Nanobody swaps against the C-terminal end of Ribonuclease Z

A phenylalanine closes the target chain, just beyond a helix in which acidic side chains flank a strip of hydrophobic ones. This site belongs to Ribonuclease Z from Capnocytophaga, of which the sequence used may be a single domain.

Target: MSTKIITIKKSELSDFVNTFKDKEELKSTHIILDLSEIKDLETKDLIPFVEISKYHTKKNKKSLVIVSEEITYGNIPNEINLTPTIQEAKDVIEIEDIQRDLGF

Starting nanobody: QVQLQESGGGLVQPGGSLRLSCAASGFTFSNAVLSWVRQAPGEGREWVSDILRSGGSTYYADSVKGRFTIARDNVKNTLYLLMDSLKSDDTAVYYCARAERDEEKDGYNHYWGQGTQVTVSS

The two are predicted to dock like this:
Amino acid sequence: MSTKIITIKKSELSDFVNTFKDKEELKSTHIILDLSEIKDLETKDLIPFVEISKYHTKKNKKSLVIVSEEITYGNIPNEINLTPTIQEAKDVIEIEDIQRDLGF
Amino acid sequence: QVQLQESGGGLVQPGGSLRLSCAASGFTFSNAVLSWVRQAPGEGREWVSDILRSGGSTYYADSVKGRFTIARDNVKNTLYLLMDSLKSDDTAVYYCARAERDEEKDGYNHYWGQGTQVTVSS
Repeated sequence: MSTKIITIKKSELSDFVNTFKDKEELKSTHIILDLSEIKDLETKDLIPFVEISKYHTKKNKKSLVIVSEEITYGNIPNEINLTPTIQEAKDVIEIEDIQRDLGF
Repeated sequence: QVQLQESGGGLVQPGGSLRLSCAASGFTFSNAVLSWVRQAPGEGREWVSDILRSGGSTYYADSVKGRFTIARDNVKNTLYLLMDSLKSDDTAVYYCARAERDEEKDGYNHYWGQGTQVTVSS
């Protein structure tokens, strides 16, 4: 239903992950985390997001999708939804929402 | 109204290829999110692939990535699944599926074809 687009700096990644579960307003919304302005983003920077991605998907029944063009290679954990653009992130959310409605 | 009809299934040897087709009518094809879903004997349904509006982004289950290709032809109102390097585990009835947003129930209406059998056997 609702989707929130959040933009943060590289220096804010750790705080976002560590405080995610405390942010009541995020529990009822799909989340697009727009990291497209971070030009030195690496796969290792996304590893901490595995836990909150699983939490948001499984407990809150909502999608969390990360947007970046800097990471295009394999070795991304399966729990991380990564897309190169915000439009593709919205498309992933729609697909996941359809699948949740079907009970997948 | 909404009609989805799959074809192109059959018996094929491991390593073989097939192209499935889904003829669609009763809705604006180019605006639809379309999917392939399969069901193996005695199993639940398994999501295989999605294609978004107007030939947009495509998505695949891990079990078929690199081997299957979803495509759409908005002129012929036809959805395709191109299957290469088939394995015995791909044996299933394959369904073409459409979801339509239903704002009244805050959910989706789901439409399915009759299915087409794919059997991969040595």

Every structure and outcome described here came from computation, and none was measured. Numbering runs sequentially along each chain rather than by an antibody scheme.

In the starting model, the binder's CDR2 lay along target residues E88 to Q99, CDR1 touched I98, and CDR3 covered D97 to L102. The binder's framework residues R45, W47 and W112 met the target's F104, Q99 and L102, respectively.

The first mutant combined V to Y at position 33 in CDR1 with S to Y at position 54 and G to T at position 55 in CDR2. V33 had touched target I98, while the other two had no steady partner. The set was predicted to be advantageous and became the current lead. Y33 spanned target E94, I95 and I98, Y54 met Q87 and made a backbone hydrogen bond with D91, and T55 reached E88. Wider coverage of the helix probably outweighed a lost salt bridge between binder R53 and target E94, though no single swap could be credited.

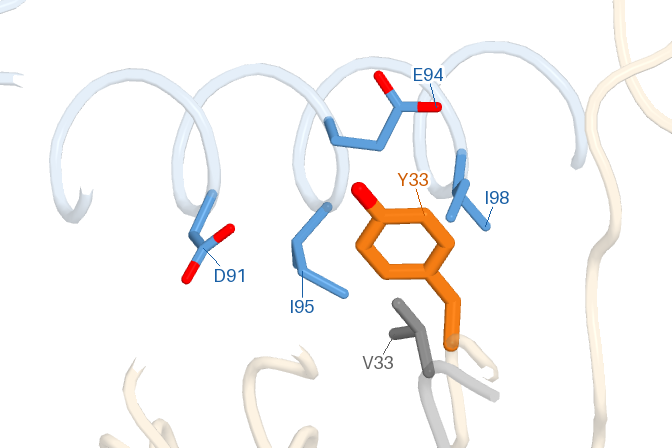
V to Y at position 33 near target D91, E94, I95 and I98, with the old side chain gray, the new one orange and target residues blue. The close-ups each come from a single predicted structure, whose polar contacts are dashed; some don't hold up in repeat predictions, and the text doesn't count them.

Next came L to V at position 52 and T to I at position 55. In CDR2, L52 had rested against target E88, D91 and I95, and T55 against E88. This pair was expected to hurt. V52 kept D91 and I95, but I55 found no steady partner, perhaps because isoleucine suited the acidic surface poorly.

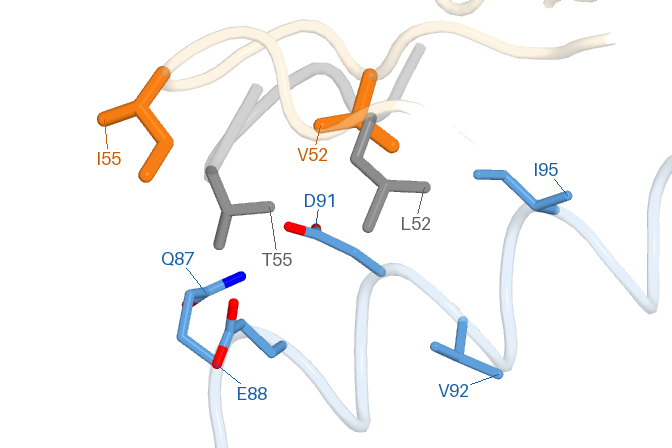
L to V at position 52 and T to I at position 55, near target E88, D91 and I95.

H to F at position 110 replaced a CDR3 histidine that hydrogen-bonded to target D101 and touched L102. The swap was predicted to be severely damaging. The binder could no longer be placed reliably, suggesting that the aspartate needed a polar partner, which a phenyl ring cannot supply.

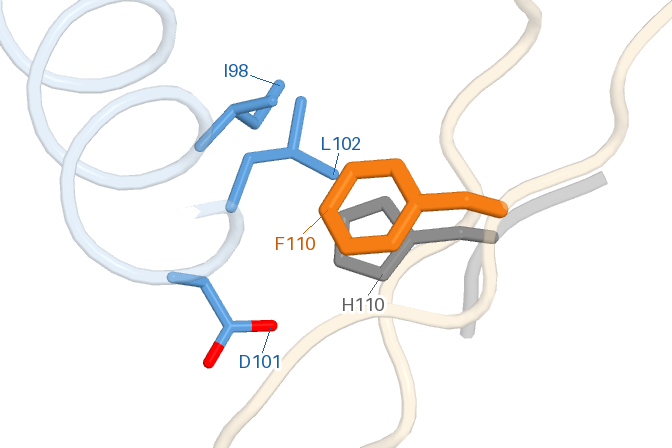
H to F at position 110, with target I98, D101 and L102.

Another mutant carried L to Y at position 52, Y to W at position 54 and Y to K at position 108. L52 and Y54 had both touched target D91, while Y108 in CDR3 hydrogen-bonded to E94 and D97 and lay against I98 and D101. Together they were expected to hurt badly. No dependable complex emerged, so crowding in CDR2 and loss of the broad Y108 contact remained only possible causes.

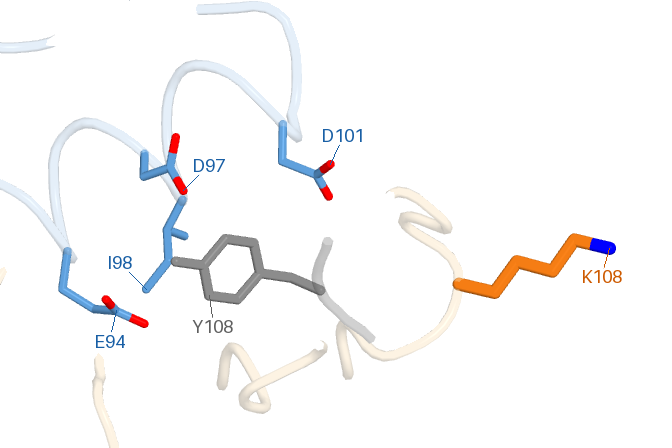
Y to K at position 108, overlaid on the lead's pose, with target E94, D97, I98 and D101.

In CDR3, A to I at position 99 was paired with H to S at position 110. A99 had touched target I98, and H110 had met D101 and L102. The prediction was strongly damaging, and the binder's placement became uncertain. Serine may have fallen short of the aspartate, or isoleucine may have overfilled a tight space.

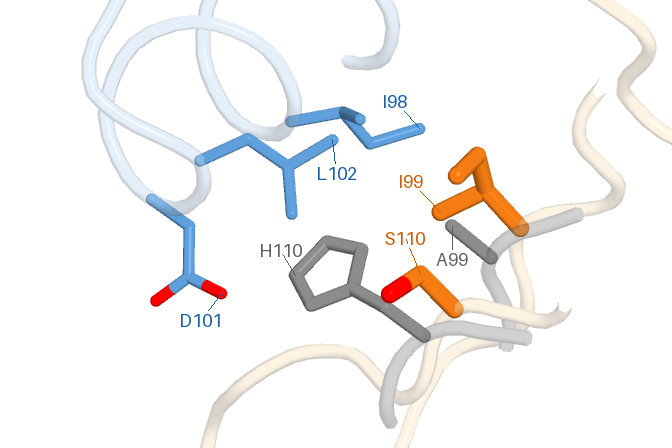
A to I at position 99 and H to S at position 110, beside target I98, D101 and L102.

L to Y at position 52 was then tried with Y to S at position 54, altering residues that between them covered target Q87, E88, D91 and I95. The mutant was predicted to be damaging. Y52 retained D91 and I95, and S54 hydrogen-bonded to Q87 and D91. Those bonds may not have repaid the lost ring at 54, or tyrosine may have been too bulky at 52.

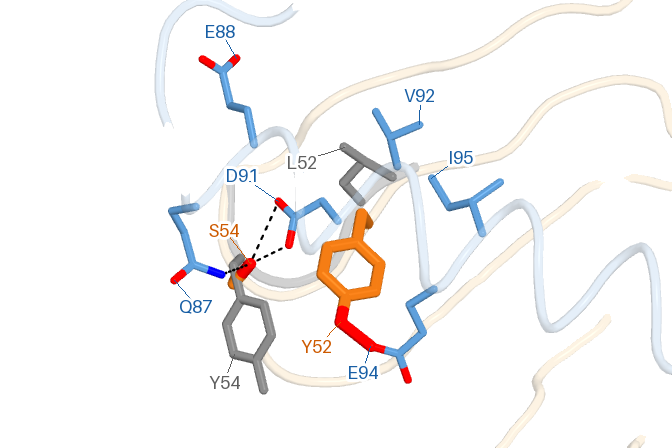
L to Y at position 52 and Y to S at position 54, near target Q87, D91 and I95.

S to N at position 57 in CDR2 came with R to W at position 101 in CDR3. The serine had hydrogen-bonded to target E88, and the arginine had formed a salt bridge with D97. These swaps were expected to help, and both entered the current lead. N57 only grazed E88, whereas W101 lay against target M1 and binder R53 regained its salt bridge with E94. The hydrophobic contact with methionine was a plausible source of the gain, though neither swap was made alone.

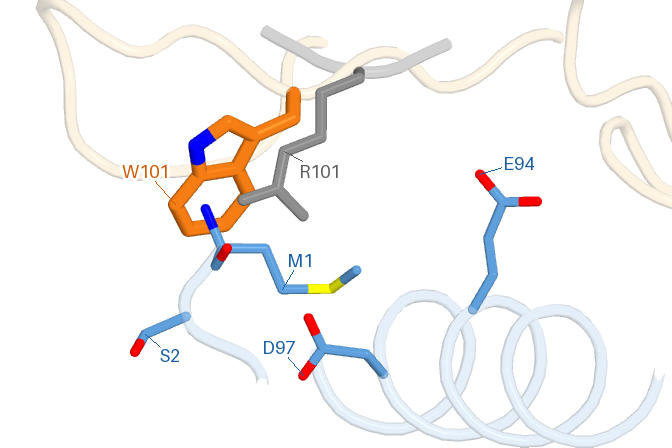
R to W at position 101, with target M1, S2, E94 and D97.

L to A at position 52 trimmed a side chain that now touched target D91 and I95. It was predicted to be highly advantageous and was carried forward. A52 touched only D91, and its neighbor R53 gained a backbone hydrogen bond to that aspartate. Removing bulk probably let CDR2 settle closer to the helix.

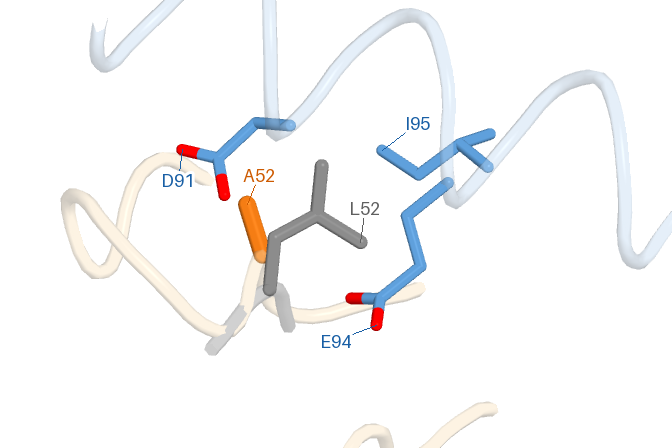
L to A at position 52, beside target D91, E94 and I95.

W to F at position 101 and Y to H at position 108 changed two CDR3 rings, the first on target M1 and the second on D97, I98 and D101. The combination was expected to hurt. F101 still met M1, and H108 lost D101 but added M1 and a hydrogen bond to E94. The contacts did not clearly explain the decline.

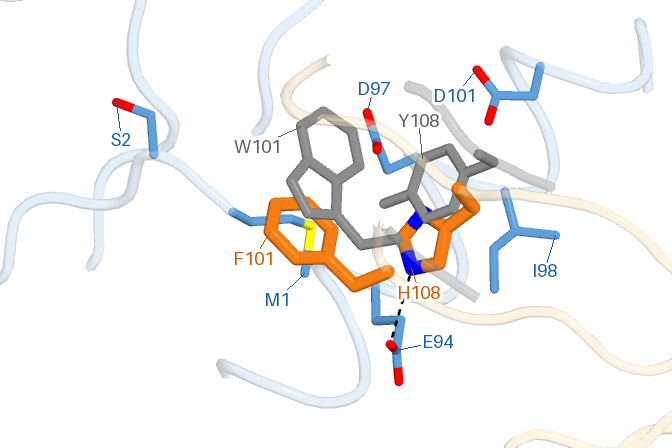
W to F at position 101 and Y to H at position 108, near target M1, E94, D97 and D101.

The next mutant joined Y to S at position 54, W to R at position 101 and D to N at position 102. Y54 had touched target K90 and D91, W101 had touched M1, and binder D102 had no steady partner. A damaging effect was predicted. S54 hydrogen-bonded to Q87 and D91, and R101 formed a salt bridge with D97 while still reaching M1. Polar contacts apparently did not make up for the aromatic surface removed.

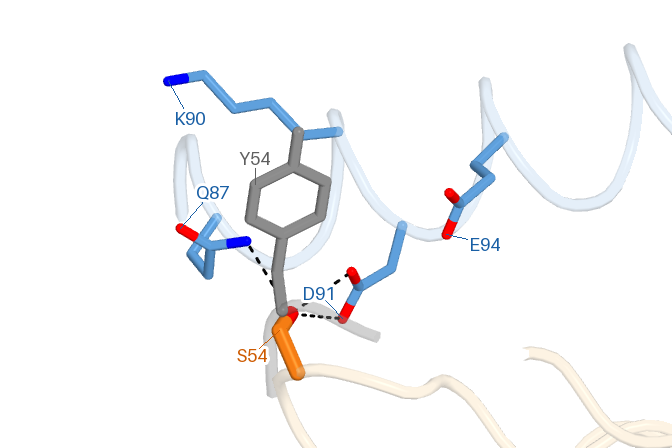
Y to S at position 54, with target Q87, K90, D91 and E94.

D to M at position 50 replaced a CDR2 aspartate lying against target I95. This was expected to hurt. M50 touched the same isoleucine, seemingly a better chemical match, but binder R53 lost its backbone bond to target D91. The longer side chain may have nudged the loop outward.

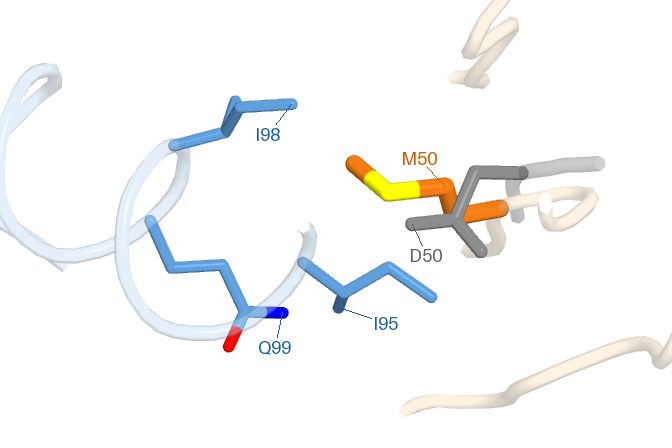
D to M at position 50, near target I95, I98 and Q99.

T to K at position 55 changed a residue that by now touched target Q87 and E88 and hydrogen-bonded to D91. The swap was predicted to be tolerated, with no real change, and the current lead kept threonine. K55 preserved the Q87 and E88 contacts and the backbone bond to D91. Its positive charge near these acids may have offset the lost side-chain hydrogen bond.

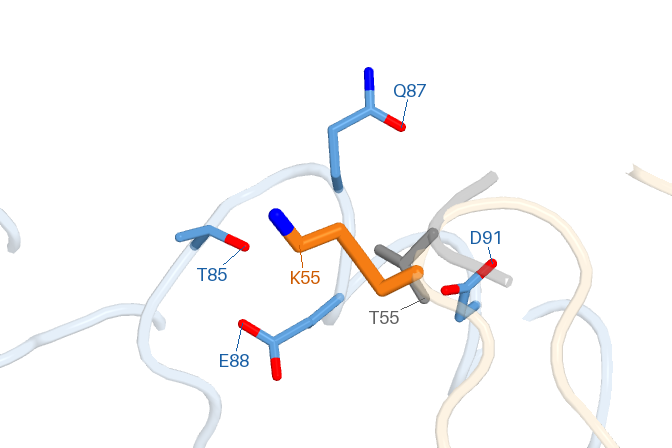
T to K at position 55, with target T85, Q87, E88 and D91.

A to K at position 52 lengthened the alanine beside target D91. The prediction was that it would hurt. K52 reached target V92 and formed a salt bridge with E96, but the binder shifted, separating its Y33 from I98 and breaking the R53 backbone bond to D91. Lysine probably could not fit the earlier arrangement.

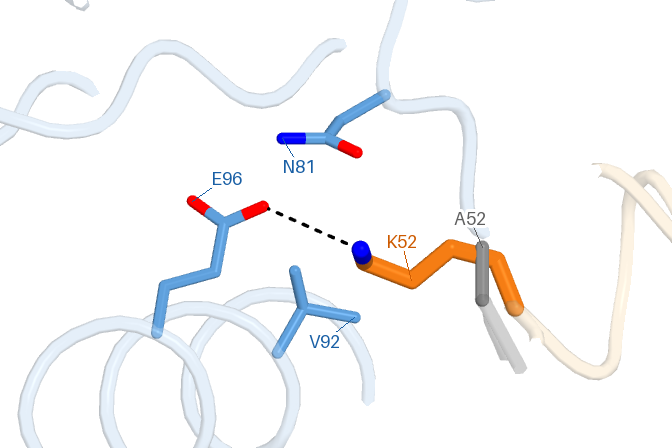
A to K at position 52, with the old binder overlaid on the new pose, near target N81, V92 and E96.

W to V at position 101 exchanged the ring resting on target M1 for a short branched side chain. It was predicted to be damaging. V101 made no lasting contact, which suggested that the position needed reach as well as hydrophobicity.

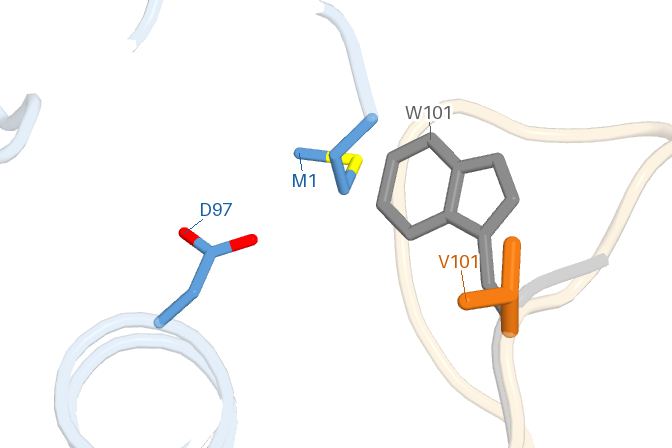
W to V at position 101, with target M1 and D97.

T to N at position 55 accompanied A to Q at position 99. T55 had engaged target Q87, E88 and D91, and A99 had faced I98. The two were expected to hurt greatly. N55 merely brushed E88 and D91, binder R53 lost its backbone bond, and the new glutamine still touched I98. A loosened CDR2, crowding at 99, or both could have been responsible.

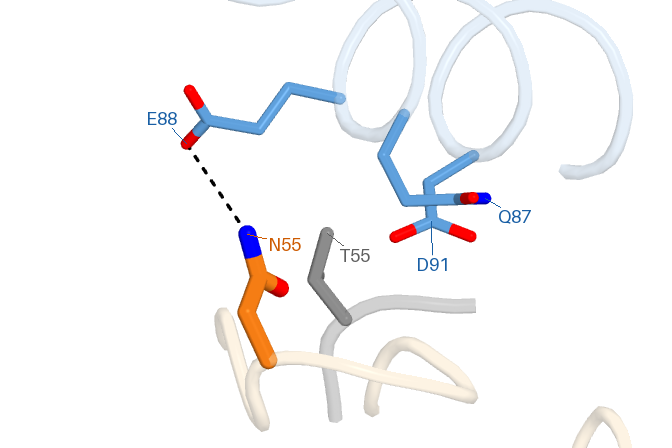
T to N at position 55, beside target Q87, E88 and D91.

Y to S at position 54 and W to R at position 101 were also tried as a pair, replacing the rings on target K90 and D91 and on M1. This mutant was predicted to be damaging. S54 hydrogen-bonded to Q87, and R101 scarcely reached D97. The loss therefore did not require the earlier swap at binder position 102, and probably reflected the removal of one or both rings.

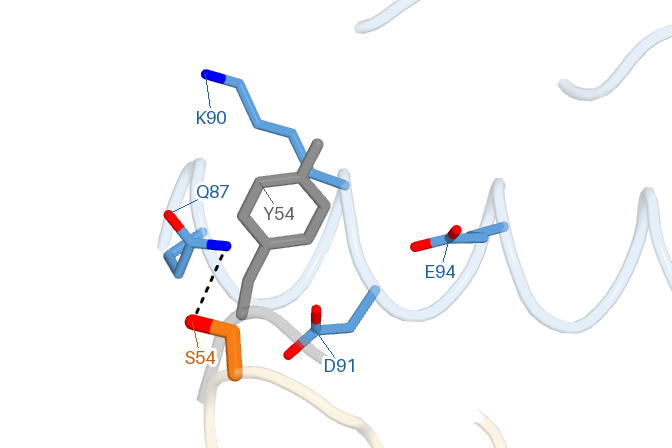
Y to S at position 54, near target Q87, K90, D91 and E94.

The best design overall was the lead that arose from L to A at position 52, differing from the start by Y33, A52, Y54, T55, N57 and W101. Together these were predicted to be highly advantageous, although the modelled interface was only moderately confident.

Final nanobody: QVQLQESGGGLVQPGGSLRLSCAASGFTFSNAYLSWVRQAPGEGREWVSDIARYTGNTYYADSVKGRFTIARDNVKNTLYLLMDSLKSDDTAVYYCARAEWDEEKDGYNHYWGQGTQVTVSS

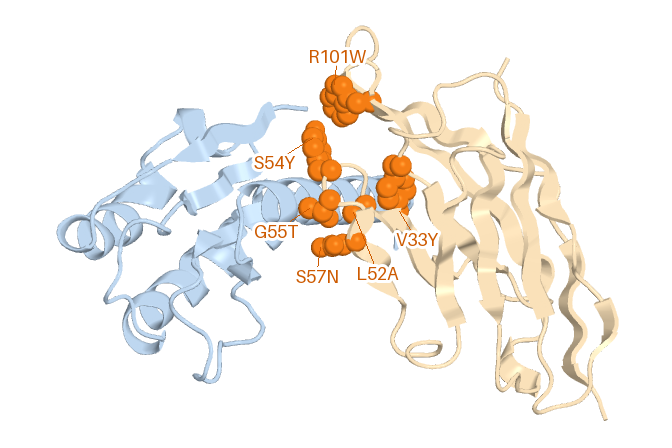
The final complex, with the target pale blue, the binder pale orange and side chains that differ from the start as orange spheres.

The predictions favored a binder that covered the target's hydrophobic strip while offering polar partners to the acids beside it. Binder Y33 lay over I95 and I98, and framework V37, R45, W47 and W112 covered the end of the chain from Q99 to F104. Around target D91, the preferred CDR2 had a small alanine at 52, tyrosine at 54 and threonine or lysine at 55, with R53 paired to target E94. In CDR3, the models favored a large aromatic at 101 for target M1, tyrosine at 108 for D97, and a hydrogen-bonding histidine at 110 for D101. They disfavored long side chains at 50 and 52, and giving up aromatic packing for new polar contacts. Enlarging binder A99 also looked risky, though it was only tried alongside other swaps.